# Side-chain swaps in a nanobody against a winged helix-turn-helix regulator

The target, a winged helix-turn-helix transcriptional regulator from Lentzea tibetensis: MDVIGGKWRTVILAHLKEGTHTYGELRRKMPGISEKMFVQRLNELREAGLVGRTEVPPHVEYALTGEGRSLAPVLQALYDWGLTRMPT

The starting binder, a 118-residue nanobody: QVQLQESGGGLVQPGGSLRLSCIASGRTSDILLIGWFRQVPGKERTFVSGIFWGAGNTYYVNSVKGRFTISRDRAKNTVYLQMNSLKPEDTAVYYCAALNENTWRLYWGQGTQVTVSS

Computed backbone of the complex, before any changes:
Amino acid sequence: MDVIGGKWRTVILAHLKEGTHTYGELRRKMPGISEKMFVQRLNELREAGLVGRTEVPPHVEYALTGEGRSLAPVLQALYDWGLTRMPT
Amino acid sequence: QVQLQESGGGLVQPGGSLRLSCIASGRTSDILLIGWFRQVPGKERTFVSGIFWGAGNTYYVNSVKGRFTISRDRAKNTVYLQMNSLKPEDTAVYYCAALNENTWRLYWGQGTQVTVSS
């Protein structure tokens, strides 16, 4: 399991569970991630089919897909379990 | 690539039971979770239950807790969903899916129809 990648992906899912975000809104909620890593993690979630991207000019909006909404809590719980059981 | 084959769907009366099976084959080393999703026509697929491939931890959505049980047989690479006390609202196509631990991409079976009707 990619622990660092899983952390950032679960954080993105958690924010989008609260509602639709523009790129800027979501980015501002995650100041600890680099721009390159943020784009990469967001694209991974889109390619996985968990996050959708919609053009709403002049912006782009991101939201969970149906699969994303149902699976996000499961991934969060599982990832949190994995972090508590990893050696330090 | 992992391949999944579901079986066990069918027609059952309200209050009845069915057991779904999902056999995993091919590349199974990168599976994080195998789970069941269901889909009603015109709606998105929604997660029902899953089992962590390594540790065996299970997860259920609230609407099926106490009625559905997920389990696995490691020797057969098979995941089961025992569905008891079935209701008409459980009617759907049930899909087995494997979640890749690195990409979080889902790999899907072809689905099996479950119909709960008198």

Numbering runs sequentially along each chain, with no antibody scheme. All structures and binding changes here are computational predictions, not observations.

The site is mostly helical. The binder's CDR1 and CDR2 loops cover the target's M1, V74, L78 and W81, while CDR3 reaches R9, T10, L45, L71 and L75. The binder's framework also lies against the target's L71 and V74 and forms a salt bridge with its R69.

Every swap is in the binder. Each variant is built on, and compared with, the best design so far, called the parent.

## Variant 1: A55M

A55, in CDR2, packs against the target's W81. Does A55M hurt binding?

Result: No, it is predicted to help, and this variant becomes the parent. M55 keeps the W81 contact, and the binder's W104 gains one with the target's Y79. The longer nonpolar side chain probably covers more of the tryptophan ring.

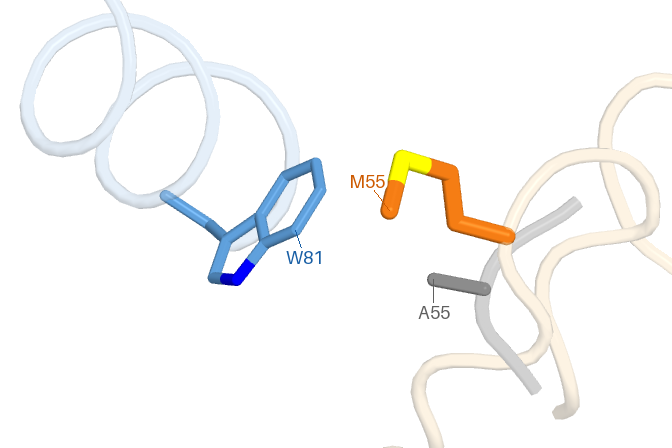
A55M beside the target's W81, with the old side chain gray, the new one orange and target residues blue. The close-ups each come from a single predicted structure, whose polar contacts are dashed; the text counts only contacts that most of the models share.

## Variant 2: L32I and L106I

L32, in CDR1, rests on the target's L78, and L106, in CDR3, on its E67 and L71. Do L32I and L106I reduce how well the binder holds the target?

Result: Yes, the predicted hold is reduced. I32 keeps L78, but I106 touches only L71. The binder's W104 trades the target's Y79 for L13, and its R45 gains a salt bridge to E67. Isoleucine branches nearer the backbone and may fit less well, though neither swap is isolated.

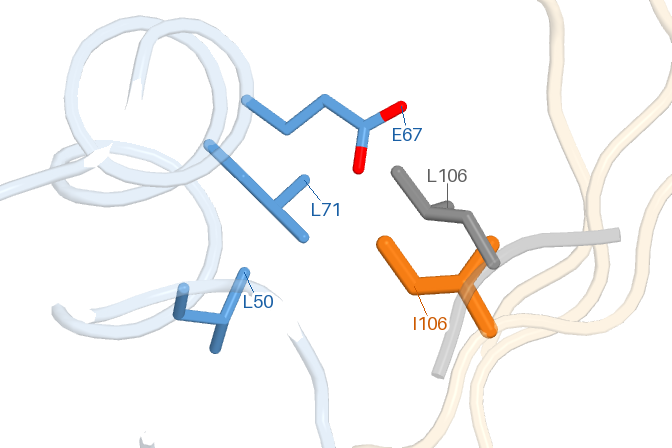
L106I with the target's L50, E67 and L71.

## Variant 3: F52R

F52, in CDR2, lies against the target's L78. How does F52R rate as a modification?

Result: Most likely neutral for predicted binding, so the parent stays. R52 still meets L78, suggesting that arginine's hydrocarbon stem can stand in for the ring.

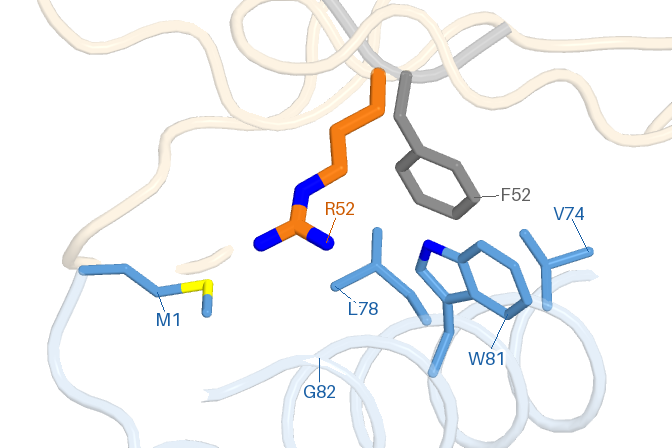
F52R with the target's V74, L78 and W81.

## Variant 4: M55W and L99M

M55 contacts the target's W81, and L99, in CDR3, its L75. Should the variant with M55W and L99M bind worse than the parent?

Result: No, it is expected to bind better, and both swaps carry forward. W55 leaves W81 for the target's M1, L78 and G82, while M99 keeps L75. The binder's W104 gains a hydrogen bond to Y79 but loses L50, and its R45 forms a salt bridge with E67. A broad ring and a flexible methionine may both suit this nonpolar surface, but the credit cannot be divided.

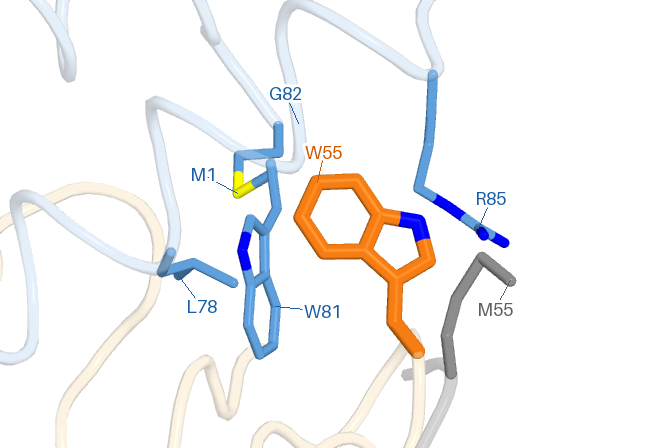
M55W with the target's M1, L78, W81 and G82.

## Variant 5: W55G, W104F and R105K

W55 covers the target's M1, L78 and G82. In CDR3, W104 packs against the target's G6, R9, T10, L45, L75 and Y79 and hydrogen-bonds to Y79, while R105 grazes E47 and A48. Do W55G, W104F and R105K improve binding?

Result: No, they make predicted binding far worse. G55 has no lasting contact, F104 reaches only the target's R9, L50 and L75, and K105 just brushes A48. Losing two large rings probably strips away much buried surface, though no single swap can be blamed from this variant.

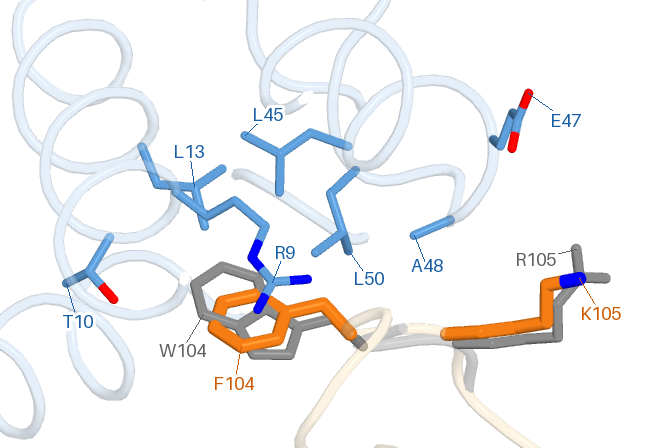
W104F and R105K with the target's R9, T10, L45, E47 and A48.

## Variant 6: L106T

L106 sits against the target's E67 and L71. Does L106T retain, exceed or fall short of the parent's binding?

Result: It falls short in the prediction. T106 only skims both residues. Threonine is shorter and more polar, so it probably leaves L71 less well covered.

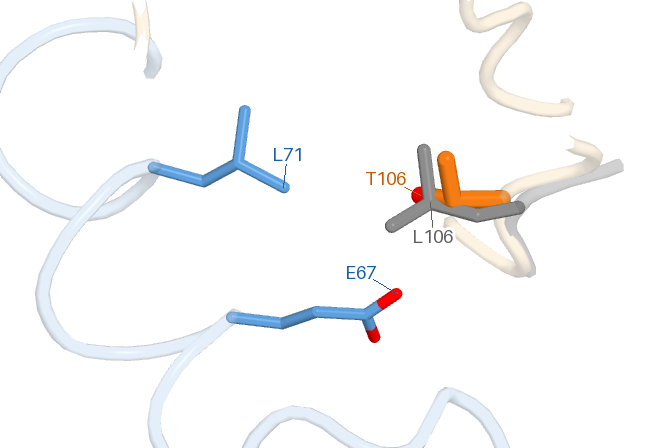
L106T with the target's E67 and L71.

## Variant 7: T58I

T58, in CDR2, makes no lasting contact with the target. Does T58I hurt binding?

Result: No, predicted binding is essentially unchanged, and the parent stays. I58 is also out of contact, so its added nonpolar surface presumably has nothing on the target to cover.

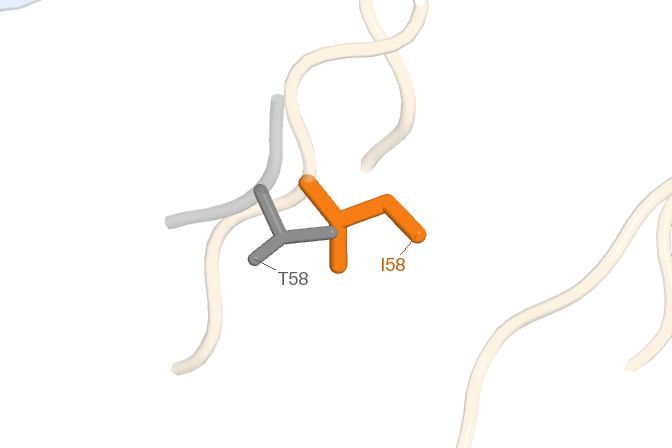
T58I, with no target residue close enough to be drawn.

## Variant 8: W104F

W104 spans the target's G6, R9, T10, L45, L75 and Y79, with a hydrogen bond to Y79. Does W104F alone weaken the binder's hold?

Result: Yes, the modelled hold is much weaker. F104 keeps only R9 and L75, and the binder's W55 loses the target's M1 and G82. Phenylalanine lacks tryptophan's breadth and ring NH, and probably cannot fill the same space. This swap could by itself explain a large loss like that of variant 5.

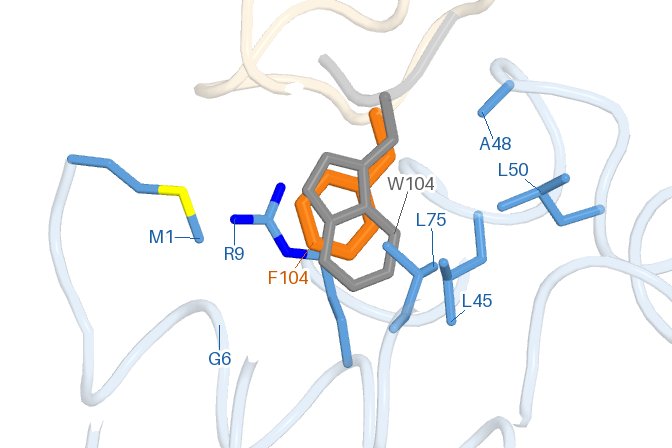
W104F with the target's G6, R9, L45 and L75.

## Variant 9: L32A and F52N

L32 and F52 both contact the target's L78, and F52 also meets V74. How do L32A and F52N rate together?

Result: Most likely harmful to predicted binding. A32 hardly reaches L78, and N52 keeps L78 but loses V74. The binder's W55 exchanges the target's M1 and L78 for R85. Two smaller side chains probably leave this nonpolar patch underpacked, though their shares are unknown.

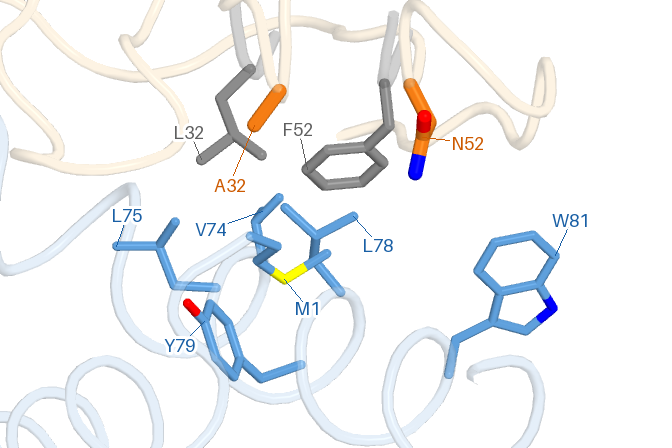
L32A and F52N with the target's V74, L78 and W81.

## Variant 10: L32Y, N102H and T103K

L32 packs against the target's L78. In CDR3, N102 makes a backbone hydrogen bond to the target's R9, and T103 grazes its R9, E44 and A48. Should the variant with L32Y, N102H and T103K bind worse than the parent?

Result: Yes, it is expected to bind worse. Y32 and H102 preserve the old contacts, while K103 brushes only the target's E44. The binder's W55 trades M1 and L78 for R85, and its W104 trades G6 for L13. Bulkier neighbours may displace both tryptophans, but the cause is not isolated.

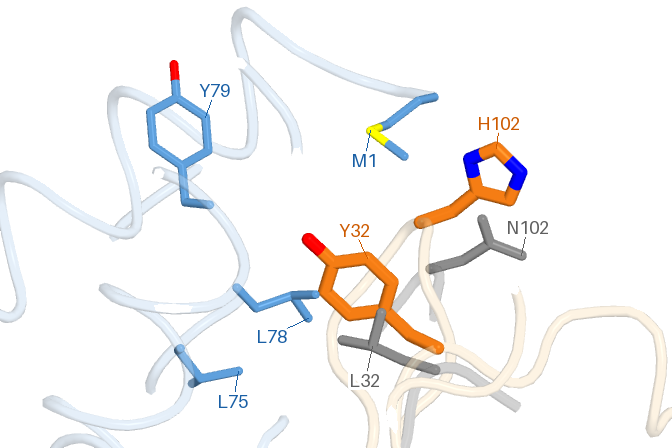
L32Y and N102H with the target's M1, L75, L78 and Y79.

## Variant 11: F52Y

F52 rests on the target's V74 and L78. Does F52Y improve binding?

Result: No, it is predicted to be roughly neutral, and the parent stays. Y52 keeps both contacts and adds a hydrogen bond to the backbone of V74. However, the binder's W104 loses its hydrogen bond to Y79, and its W55 loses M1 and L78. Gain and losses may cancel.

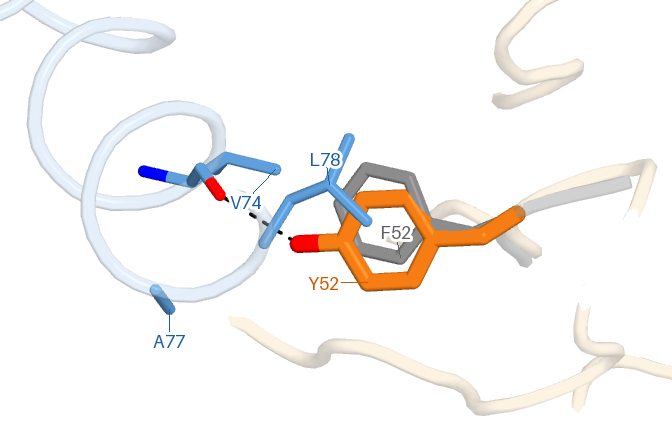
F52Y with the target's V74, A77 and L78.

## Variant 12: F52Y and R105F

F52 contacts the target's V74 and L78, while R105 lightly touches its E47 and A48. Does the variant with F52Y and R105F retain, exceed or fall short of the parent's binding?

Result: Its computed binding falls short. Y52 meets only L78, F105 remains marginal, and the binder's W55 again loses M1 and L78. Since F52Y alone is neutral, suspicion falls on R105F, which removes a positive charge near the target's acidic E47.

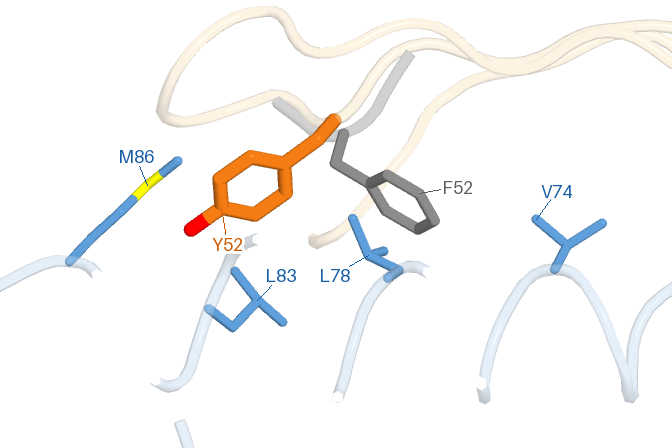
F52Y with the target's V74, L78, L83 and M86.

## Variant 13: F52R, E101R and R105K

F52 lies on the target's V74 and L78. In CDR3, E101 grazes the target's R9 and Y79, and R105 its E47 and A48. Do F52R, E101R and R105K hurt binding?

Result: No, they are predicted to help, and all three enter the parent. R52 keeps only L78, R101 has no lasting contact, and K105 still just brushes E47 and A48. The binder's W55 loses M1 and L78. These contacts do not explain the gain. F52R alone is neutral on an earlier parent, which hints at the CDR3 swaps or the combination.

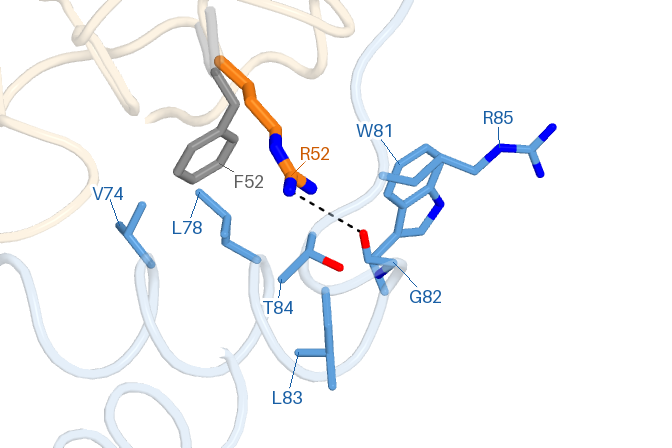
F52R with the target's V74, L78 and W81.

## Variant 14: W55A and W104Y

W55 now lies against the target's W81, M86 and P87, and W104 against its R9, T10, L45, L75 and Y79. Do W55A and W104Y loosen the binder's hold?

Result: Yes, the predicted hold is greatly reduced. A55 keeps only W81. Y104 keeps R9 and L75 and gains L50, but loses T10, L45 and Y79. Tyrosine appears to share phenylalanine's poor fit here, although W55A may also contribute.

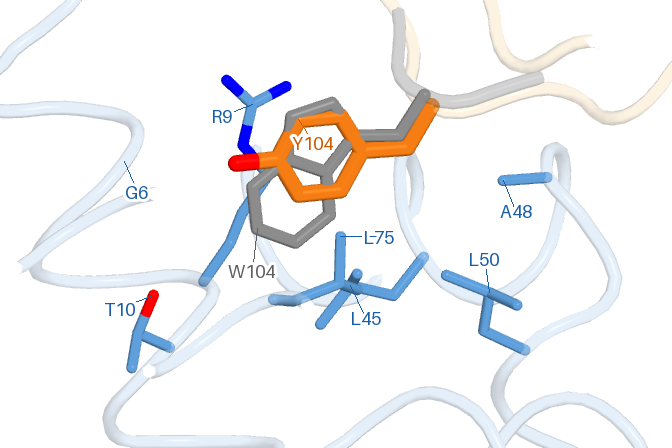
W104Y with the target's R9, T10, L45, L50 and L75.

## Variant 15: Y59H and T103S

Y59, in CDR2, packs against the target's V74, and T103 skims its R9, E44 and A48. How do Y59H and T103S rate?

Result: Most likely harmful, by the prediction. H59 keeps V74, and S103 gains a backbone hydrogen bond to R9, so the contacts give no clear reason. The smaller, more polar histidine may cover V74 less well.

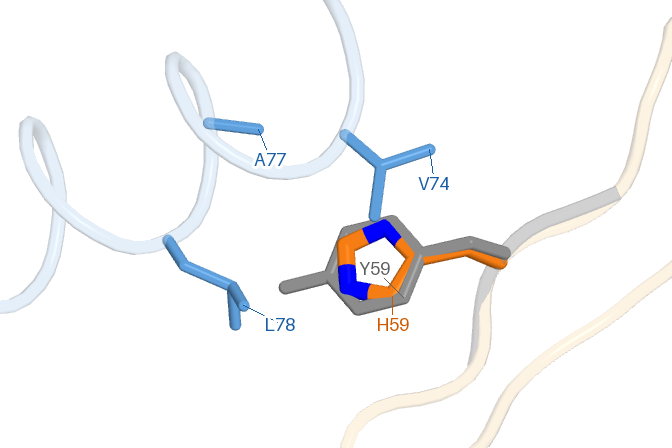
Y59H with the target's V74, A77 and L78.

## Variant 16: R52F and M99L

R52 contacts the target's L78, and M99 its L75. Should the variant with R52F and M99L, both returns to starting residues, bind worse than the parent?

Result: Yes, it is predicted to bind worse. F52 keeps L78, but L99 only grazes L71 and L75, and the binder's W104 loses the target's T10 and Y79. Since phenylalanine and arginine perform alike in variant 3, M99L is the likelier cause, though it is not tested alone.

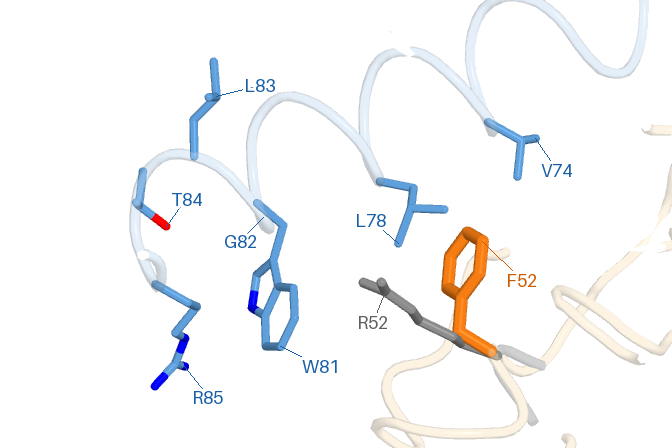
R52F with the target's V74, L78 and W81.

## The best design

Variant 13 is the best overall, differing from the start by F52R, A55W, L99M, E101R and R105K. It is predicted to bind far better than the start, with moderate confidence in the modelled interface.

Its sequence: QVQLQESGGGLVQPGGSLRLSCIASGRTSDILLIGWFRQVPGKERTFVSGIRWGWGNTYYVNSVKGRFTISRDRAKNTVYLQMNSLKPEDTAVYYCAAMNRNTWKLYWGQGTQVTVSS

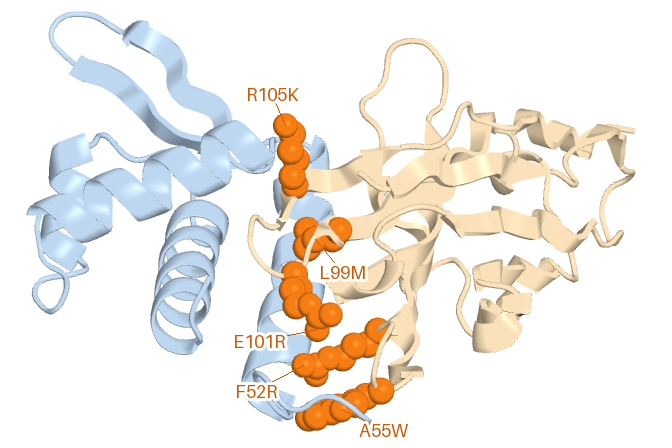
The final complex, with the target pale blue, the binder pale orange and side chains that differ from the start as orange spheres.

## What this target wants

The predictions most clearly favor tryptophan at binder position 104, spanning the target's R9, T10, L45, L75 and Y79. They also favor a large nonpolar side chain at 55 near the target's W81, leucine at 106 against its L71 and, less certainly, methionine at 99 against its L75.

Binder position 52 accepts phenylalanine, tyrosine or arginine over the target's L78. L32 and Y59 seem worth keeping, as does a positive charge at 105, though that evidence comes from combined swaps. The framework supplies an untested base: binder F37 and F47 cover the target's L71, while binder E44 and R45 form salt bridges with the target's R69 and E67.

The predictions argue against smaller rings at 104, a short polar residue at 106 and shrinking the side chains around the target's L78. They show no reward for added nonpolar surface away from the interface, and a new hydrogen bond does not guarantee a gain.